# Mutating a minibinder at its interface with a fungal carbohydrate-binding module

The target was a carbohydrate-binding module family 13 protein from Scleroderma citrinum Foug A.

Target sequence: MSDPCGLKPGYYYITNRYDQCVGACHSKIVVKGEKTRFCVKKIQGPTCLYQITLDNDYIQHNGSLVNAGHINQLWVIEQWGQVYSVKEAGTDLAWTDPGSAGNPVSHDRQLYLSSLNAALPQQQFKFNKV

Starting binder sequence: NELRRLAREYGRASPAEKKRIFRRIYELVRRLAREKGLSADPVAENGRFYLNLKSADGSQRVRIAARKAEELAGHFDALLEMAAQ

Structure prediction before any mutation:
């Protein structure tokens, strides 16, 4: 039986669909120019539930903004062909890049949560196994 | 697994029965967490289930929500093991 979730545990570089790197700046999870190694762990059970960490911090959210911190927030990560969506567990709120392909990477381009739209490229991410 | 059974009963229950069944889920979840040295505060609200698992020093070892009680029940053993580490 194949794993319906698609994402194996391990270390990953994460990018948006345009191969711009996701990383951290002073605990904000942002789209920036250098690779950042995230640890992804799978939580056994009936849904595609994962923990994401960066160094000793959990990837969490504060309000709508995605950040690194001390709260072990769990995420539903689902594969859509070559890309993934990342949702707050129990909701339809997904990681969203506030920029587009034509916008520069920035320490202020912080990921935020908004309602998942399968056609919206700003909610599509790649997990590149390290 | 008693938690999975209670979660299924909750899903099938009338609104009046849901309150009674949730109280049993609440008590069971808190007891199971306490056996691992954790505190738990399960909440059913707005059609969702929330669970925070905290260590004795107050650190939040797990934060999760789900739309069905059965989903949380199905993950619960793994969540306890993660939080207890």
């Amino acid at each position: 039986m194949s794993d319906p979730c698609g994402l194996k545990p391990g270390y990953y570089y994460i990018t948006n669909r345009y191969d711009q790197c996701v990383g951290a700046c002073h605990s904000k999870i942002v789209v920036k120019g250098e690779k950042t190694r995230f640890c992804v762990k799978k939580i056994q059970g009936p849904t595609c539930l994962y923990q994401i960490t960066l160094d000793n911090d959990y990837i969490q959210h504060n309000g709508s903004l995605v950040n690194a911190g001390h709260i072990n927030q769990l995420w539903v990560i689902e594969q859509w062909g070559q890309v993934y969506s990342v949702k707050e567990a129990g909701t339809d709120l997904a990681w969203t890049d506030p920029g587009s392909a034509g916008n520069p990477v920035s320490h202020d381009r912080q990921l935020y949560l908004s309602s998942l739209n399968a056609a919206l490229p700003q909610q599509q991410f790649k997990f590149n196994k390290v | 697994n008693e938690l999975r059974r209670l979660a299924r009963e909750y899903g099938r229950a009338s609104p009046a029965e849901k309150k009674r069944i949730f109280r049993r889920i609440y008590e069971l979840v808190r007891r199971l967490a306490r056996e691992k040295g954790l505190s738990a505060d399960p909440v059913a609200e707005n059609g969702r289930f929330y669970l925070n698992l905290k260590s004795a020093d107050g650190s939040q070892r797990v934060r999760i929500a789900a739309r069905k009680a059965e989903e949380l029940a199905g993950h619960f053993d793994a969540l306890l093991e993660m939080a207890a580490q």

Every structure here was modeled, and every effect on binding should be read as a prediction rather than a measurement.

## The binder's strands and third helix

The first mutant of the binder was A65M/L79P. In strand 4, A65 made a backbone hydrogen bond with target G90, while L79 in helix 3 rested against target I43. Predicted affinity was far lower, and the starting sequence remained the working design. The mutant could not be placed reliably on the target. Proline lacks the amide hydrogen that a helix needs and may have distorted helix 3, although the larger side chain at 65 could also have contributed.

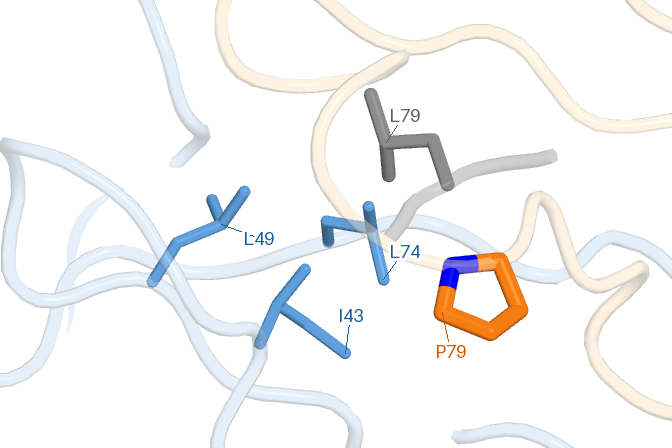
L79P overlaid on the earlier pose, with the old side chain in gray, the new one in orange, and target I43, L49 and L74 in blue. These views use one predicted model apiece and draw its polar contacts as dashes; only those that persist from model to model count as bonds in the text.

R48E reversed the charge of a strand 3 arginine that hydrogen-bonded to the backbone of target G90. By the score, this mutant was far inferior, and its binding mode was uncertain. Arginine can donate a hydrogen bond to a backbone carbonyl and glutamate cannot, which probably accounted for some of the loss.

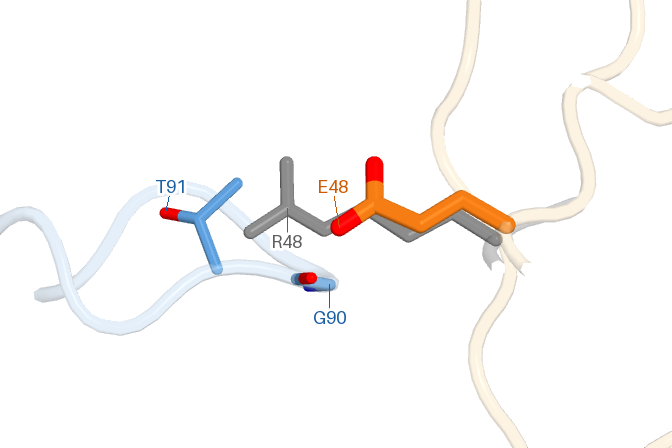
R48E overlaid on the earlier pose, near target G90 and T91.

In R63L/G74V, the first mutation replaced an arginine that lay against target I71, hydrogen-bonded to target Q73 and the H61 backbone, and paired its own backbone with target N72 and L74. Binder G74 only grazed target Q44, G45 and P46. Predicted affinity fell sharply, and no dependable pose emerged. Leucine may have been too nonpolar for the site, or valine may have crowded the target loop; the pair did not separate these effects.

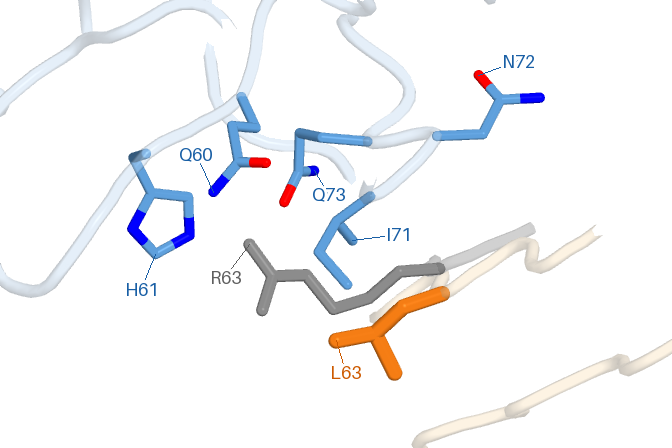
R63L with target Q60, H61, I71, N72 and Q73.

Q60L/I64M altered two residues of strand 4. Binder Q60 had no consistent contact with the target, whereas I64 sat against target L49 and L74. The double mutant was much inferior by the score and gave no trustworthy complex. Its position in the interface made the longer, more flexible methionine the likelier cause, but neither mutation was tested alone.

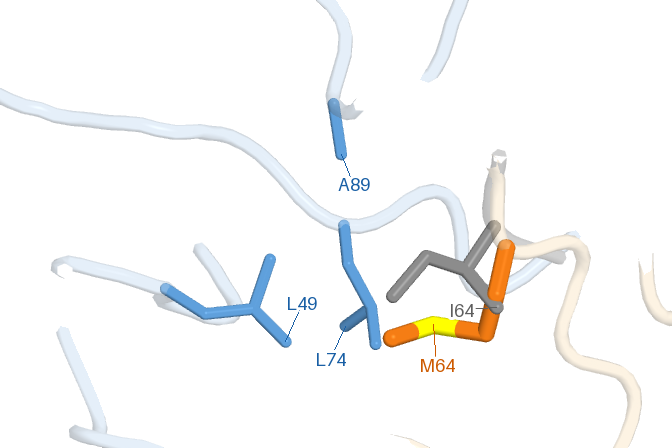
I64M superimposed on the earlier pose, with target L49, L74 and A89.

A78V enlarged a helix 3 alanine that touched target Q44. The result was a far lower predicted affinity, with the binder's placement unresolved. Valine branches close to the backbone and is less favorable in helices than alanine, so crowding and a less stable helix were both plausible explanations.

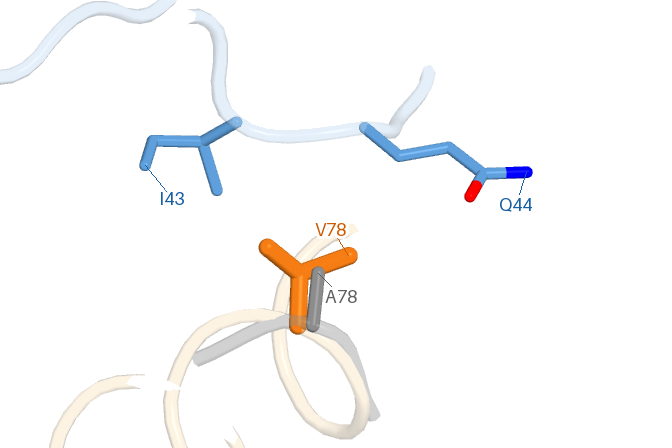
A78V overlaid on the earlier pose, beside target I43 and Q44.

R63S/H75N shortened two side chains. Binder R63 contacted target H61 and the stretch from I71 to L74. Binder H75 nestled against target G45, P46, T47 and L49, with hydrogen bonds to the backbones of Q44 and T47 and to the T47 side chain. The mutant proved far inferior by the score and had no well-defined pose. Both replacements were polar, but they may have been too short to reach the original partners.

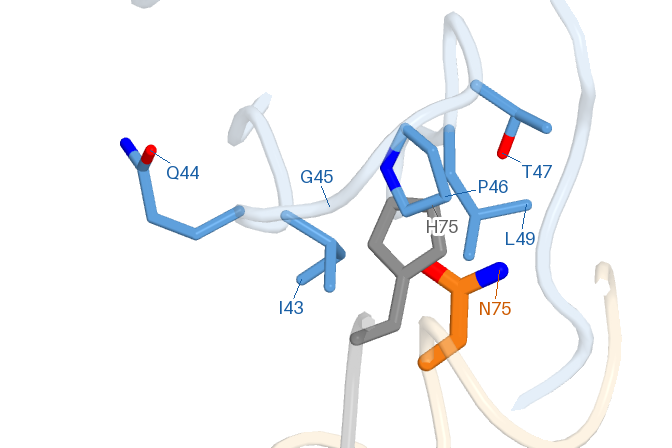
H75N with target I43 through T47 and L49.

## Strand 4 and the adjoining loop

R63K kept the positive charge at the position where arginine had met target H61, I71, N72, Q73 and L74. Predicted affinity was higher, and this mutant became the working design. In its model, the lysine made only light contact with target I71 through L74, so the contacts did not explain the gain. A preference for a long, positive side chain would fit all the substitutions at 63, although leucine and serine had each been accompanied by another mutation.

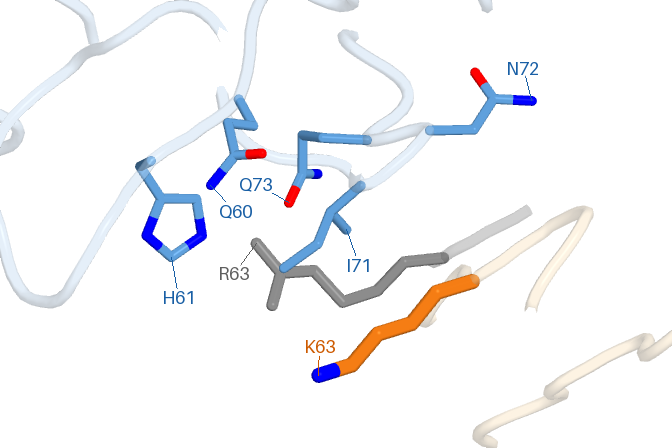
R63K with target Q60, H61, I71, N72 and Q73.

Added to the R63K design, R67E changed a loop arginine that formed a salt bridge with target D92. It was far inferior by the score. The glutamate merely brushed target G90 and T91, and the interface shifted. Binder N46 gained contact with target G63, and binder R48 with target L93. Meanwhile, binder I64 left target L49 and L74, and binder A65 lost its backbone bond with target G90. Repulsion between the glutamate and target D92 may have driven this rearrangement.

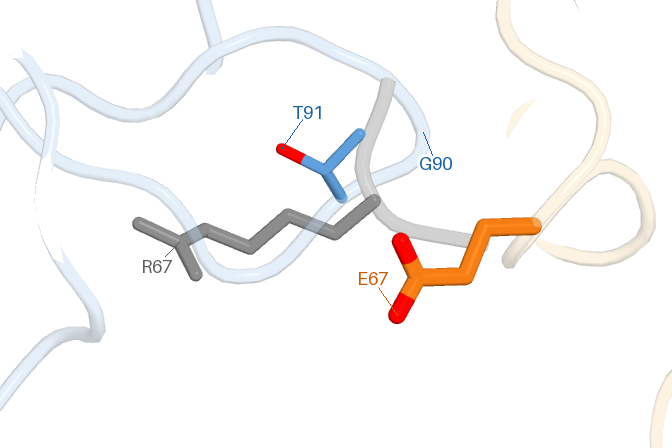
R67E near target G90 and T91, with the old binder superimposed on the new pose.

## Helix 3 and strand 4 around target L49

H75M replaced the histidine that, in the working design, hydrogen-bonded to the backbones of target I43, Q44 and T47 and to the T47 side chain, while resting on target G45, P46, T47 and L49. Predicted affinity dropped steeply, and the model settled on no reliable arrangement. Methionine has comparable bulk but lacks the ring nitrogens, which suggested that filling the space was not enough for this target loop.

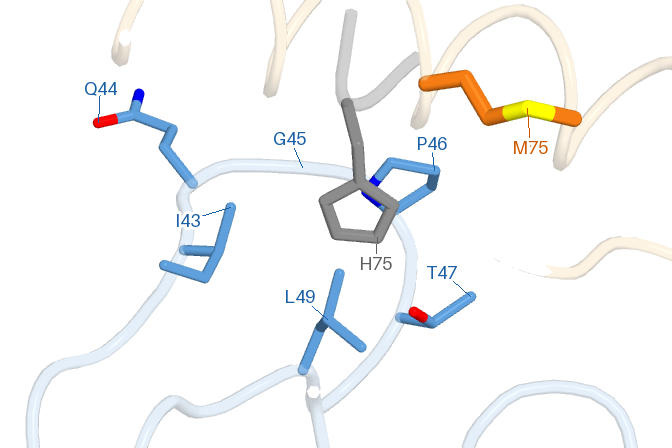
H75M overlaid on the earlier pose, with target I43 through T47 and L49.

A66Q lengthened a strand 4 residue that had only slight contact with target G90. The score placed it as far inferior to the working design. With no credible pose, the cause remained unclear, though a polar amide might have been buried without hydrogen-bonding partners.

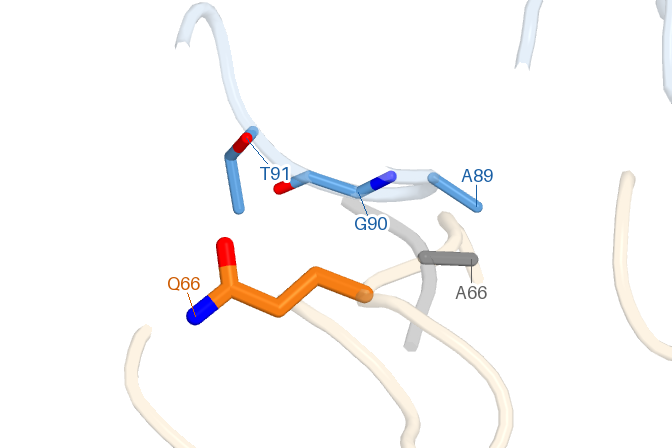
A66Q superimposed on the earlier pose, near target A89, G90 and T91.

I64A trimmed the isoleucine that leaned on target L49 and L74. This mutant was superior by the score and was carried forward, making R63K/I64A the working design. The alanine scarcely reached target L74, and the backbone bond between binder A65 and target G90 disappeared. Lost contacts could not readily explain a gain; perhaps the smaller residue relieved crowding between the two proteins.

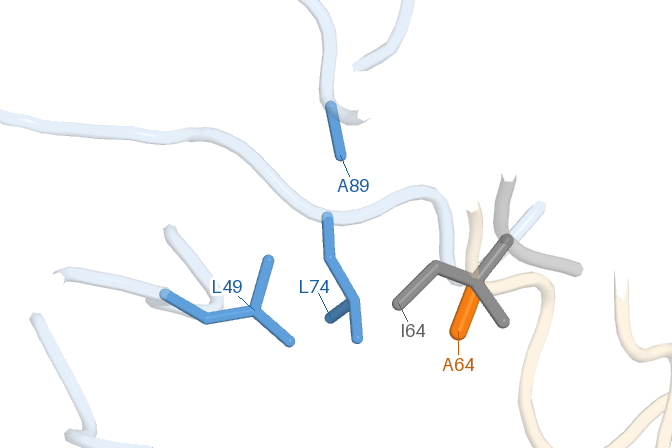
I64A with target L49, L74 and A89.

A66P/D77Q combined mutations at binder A66, which grazed target G90, and binder D77, a helix 3 residue with no regular target partner. Predicted affinity was much lower, and the complex could not be modeled with confidence. Proline restricts the backbone and may have disrupted strand 4, but an effect of D77Q could not be excluded.

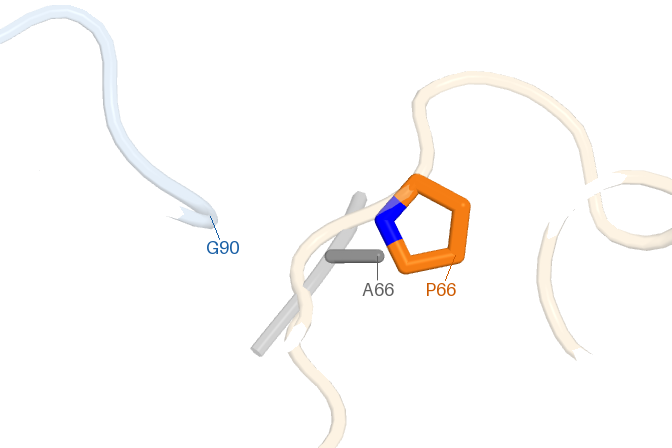
A66P overlaid on the earlier pose, beside target G90.

In A65V/E71M, the replaced alanine had been lying against target A89 and the glutamate against target T47. The pair was far inferior by the score and yielded no convincing pose. Branching at 65 may have fitted poorly, or the loss of charge at 71 may have mattered.

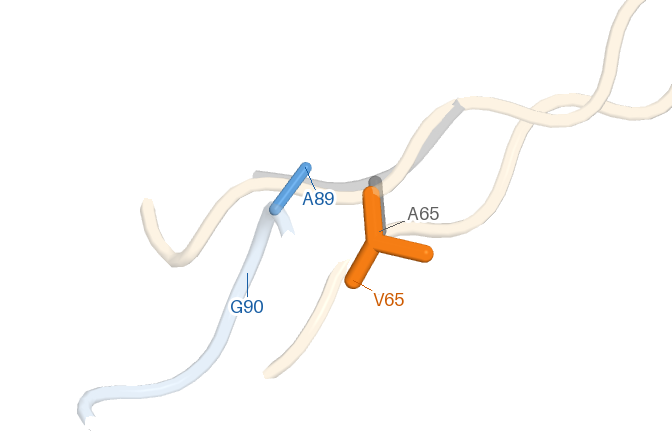
A65V superimposed on the earlier pose, with target A89 and G90.

A65I changed only the alanine next to target A89. Predicted affinity was lower, though the decline was milder than for A65V/E71M. The isoleucine contacted target A89 and G90, and binder R67 gained a hydrogen bond to the backbone of target T91. The added contacts thus brought no net benefit, possibly because a larger side chain kept the strand from sitting comfortably against the target loop.

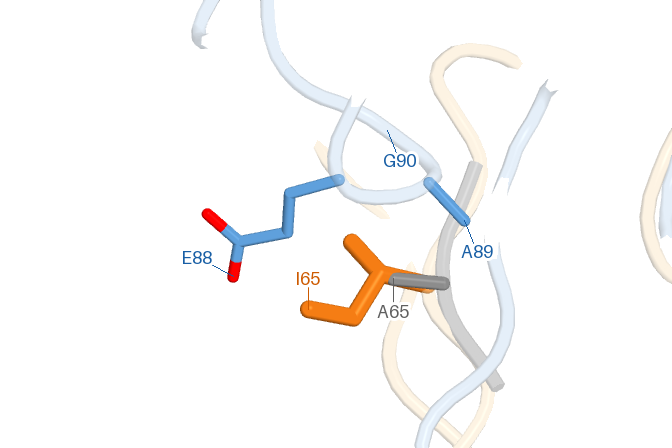
A65I with target E88, A89 and G90.

H75F exchanged one aromatic ring for another where histidine had hydrogen-bonded to target I43, Q44 and T47 and touched G45, P46 and L49. The mutant was far inferior by the score, and its position on the target was uncertain. Phenylalanine's side chain cannot make histidine's hydrogen bonds. Together with H75M and the double mutant containing H75N, this result suggested that the site needed both the shape and the polarity of the imidazole ring.

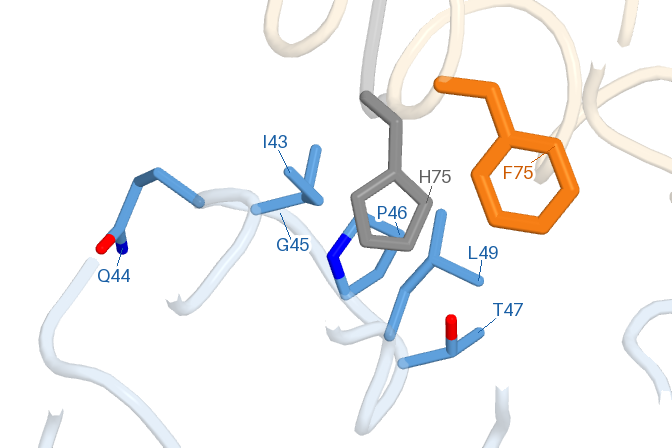
H75F overlaid on the earlier pose, with target I43 through T47 and L49.

## The end of strand 4 and the target's G90 loop

A64F/A66F put aromatic rings in place of two alanines, which lightly touched target L74 and G90, respectively. Predicted affinity was far lower than that of the working design. Binder F64 pressed against target L49, L74 and A89, binder F66 only skimmed target G90, and binder A65 regained its backbone bond with G90. These contacts did not account for the loss. Excess bulk at 64 was a reasonable inference, since alanine had outperformed isoleucine there and the mutant containing methionine had also fared poorly.

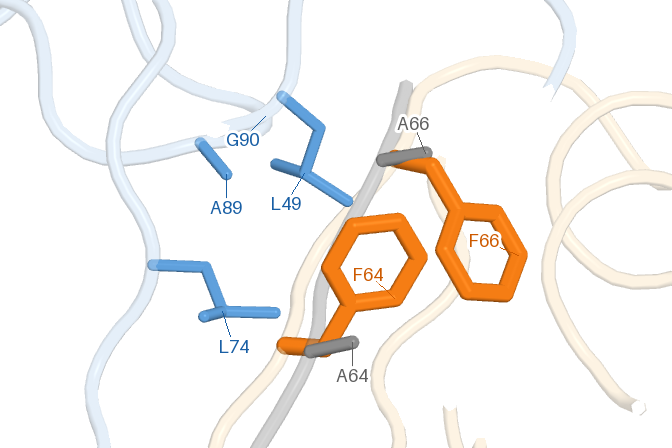
A64F/A66F with target L49, L74, A89 and G90.

A65R introduced a long, charged side chain where alanine rested on target A89. By the score it was far inferior, and no reliable complex was obtained. Every enlargement of position 65, alone or in a pair, had been unfavorable, which pointed to limited room beside the target loop.

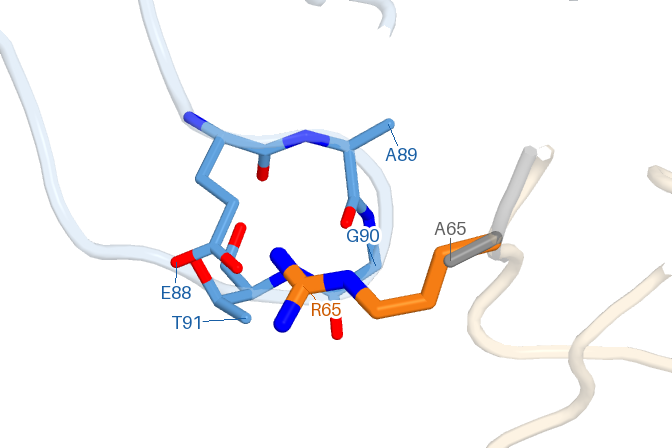
A65R superimposed on the earlier pose, near target E88, A89, G90 and T91.

A66F/R67F changed adjacent residues at the end of strand 4. In the working design, A66 had slight contact with target G90, and R67 by now only brushed target G90 and D92. Predicted affinity was higher, and both mutations entered the working design. Binder F66 lay against target L49, binder F67 covered target G90 and T91, and the backbone bond between binder A65 and target G90 returned. The small alanine at 64 may have let F66 reach L49, which F64 had occupied in A64F/A66F. Neither phenylalanine was tested alone, so the gain could be assigned only to the pair.

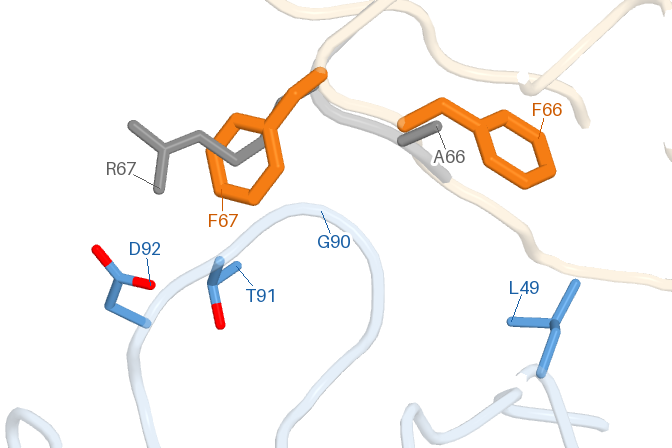
A66F/R67F with target L49, G90, T91 and D92.

## The interface as a whole

The best design was R63K/I64A/A66F/R67F. Its predicted affinity was far higher than that of the starting binder, and its interface was modeled with confidence.

Final binder sequence: NELRRLAREYGRASPAEKKRIFRRIYELVRRLAREKGLSADPVAENGRFYLNLKSADGSQRVKAAFFKAEELAGHFDALLEMAAQ

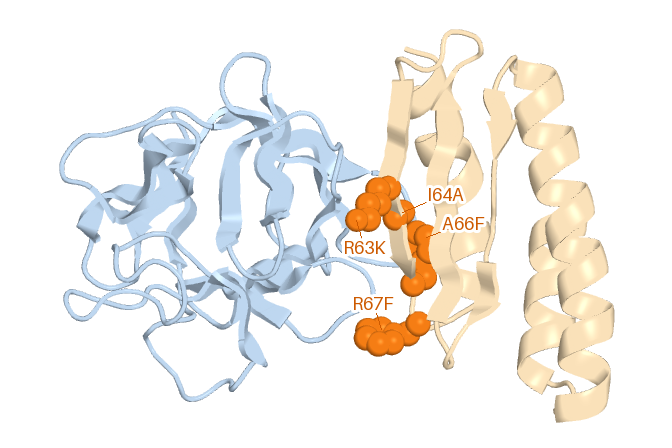
The final complex, with the target in pale blue, the binder in pale orange, and side chains that differ from the start as orange spheres.

Strand 4 and helix 3 carried most of the modeled interface. Along the strand, binder R61 made a backbone hydrogen bond to target N72, and V62 touched target L74. Binder K63 now rested on target I71 and paired its backbone with target N72 and L74, while A65 paired with target G90. Along the helix, H75 bonded into the target segment from I43 to T47, and E71 touched target T47. Binder A78, L79 and M82 gathered around target I43, with M82 also reaching target Q51.

For this target, the predictions favored histidine at binder position 75, arginine at 48 to bond with the target's G90 backbone, and lysine at 63. They favored alanine at 64, 65 and 78, and placed aromatic bulk at 66 and 67 together, against target L49, G90 and T91. Nonpolar residues were retained at 79 and 82, although alternatives there were little explored. The predictions disfavored glutamate at 48 or 67, nonpolar replacements for H75, glutamine at 66, and larger side chains at the three alanine positions. Proline in the contacting strand or helix also appeared worth avoiding, though that evidence came only from double mutants.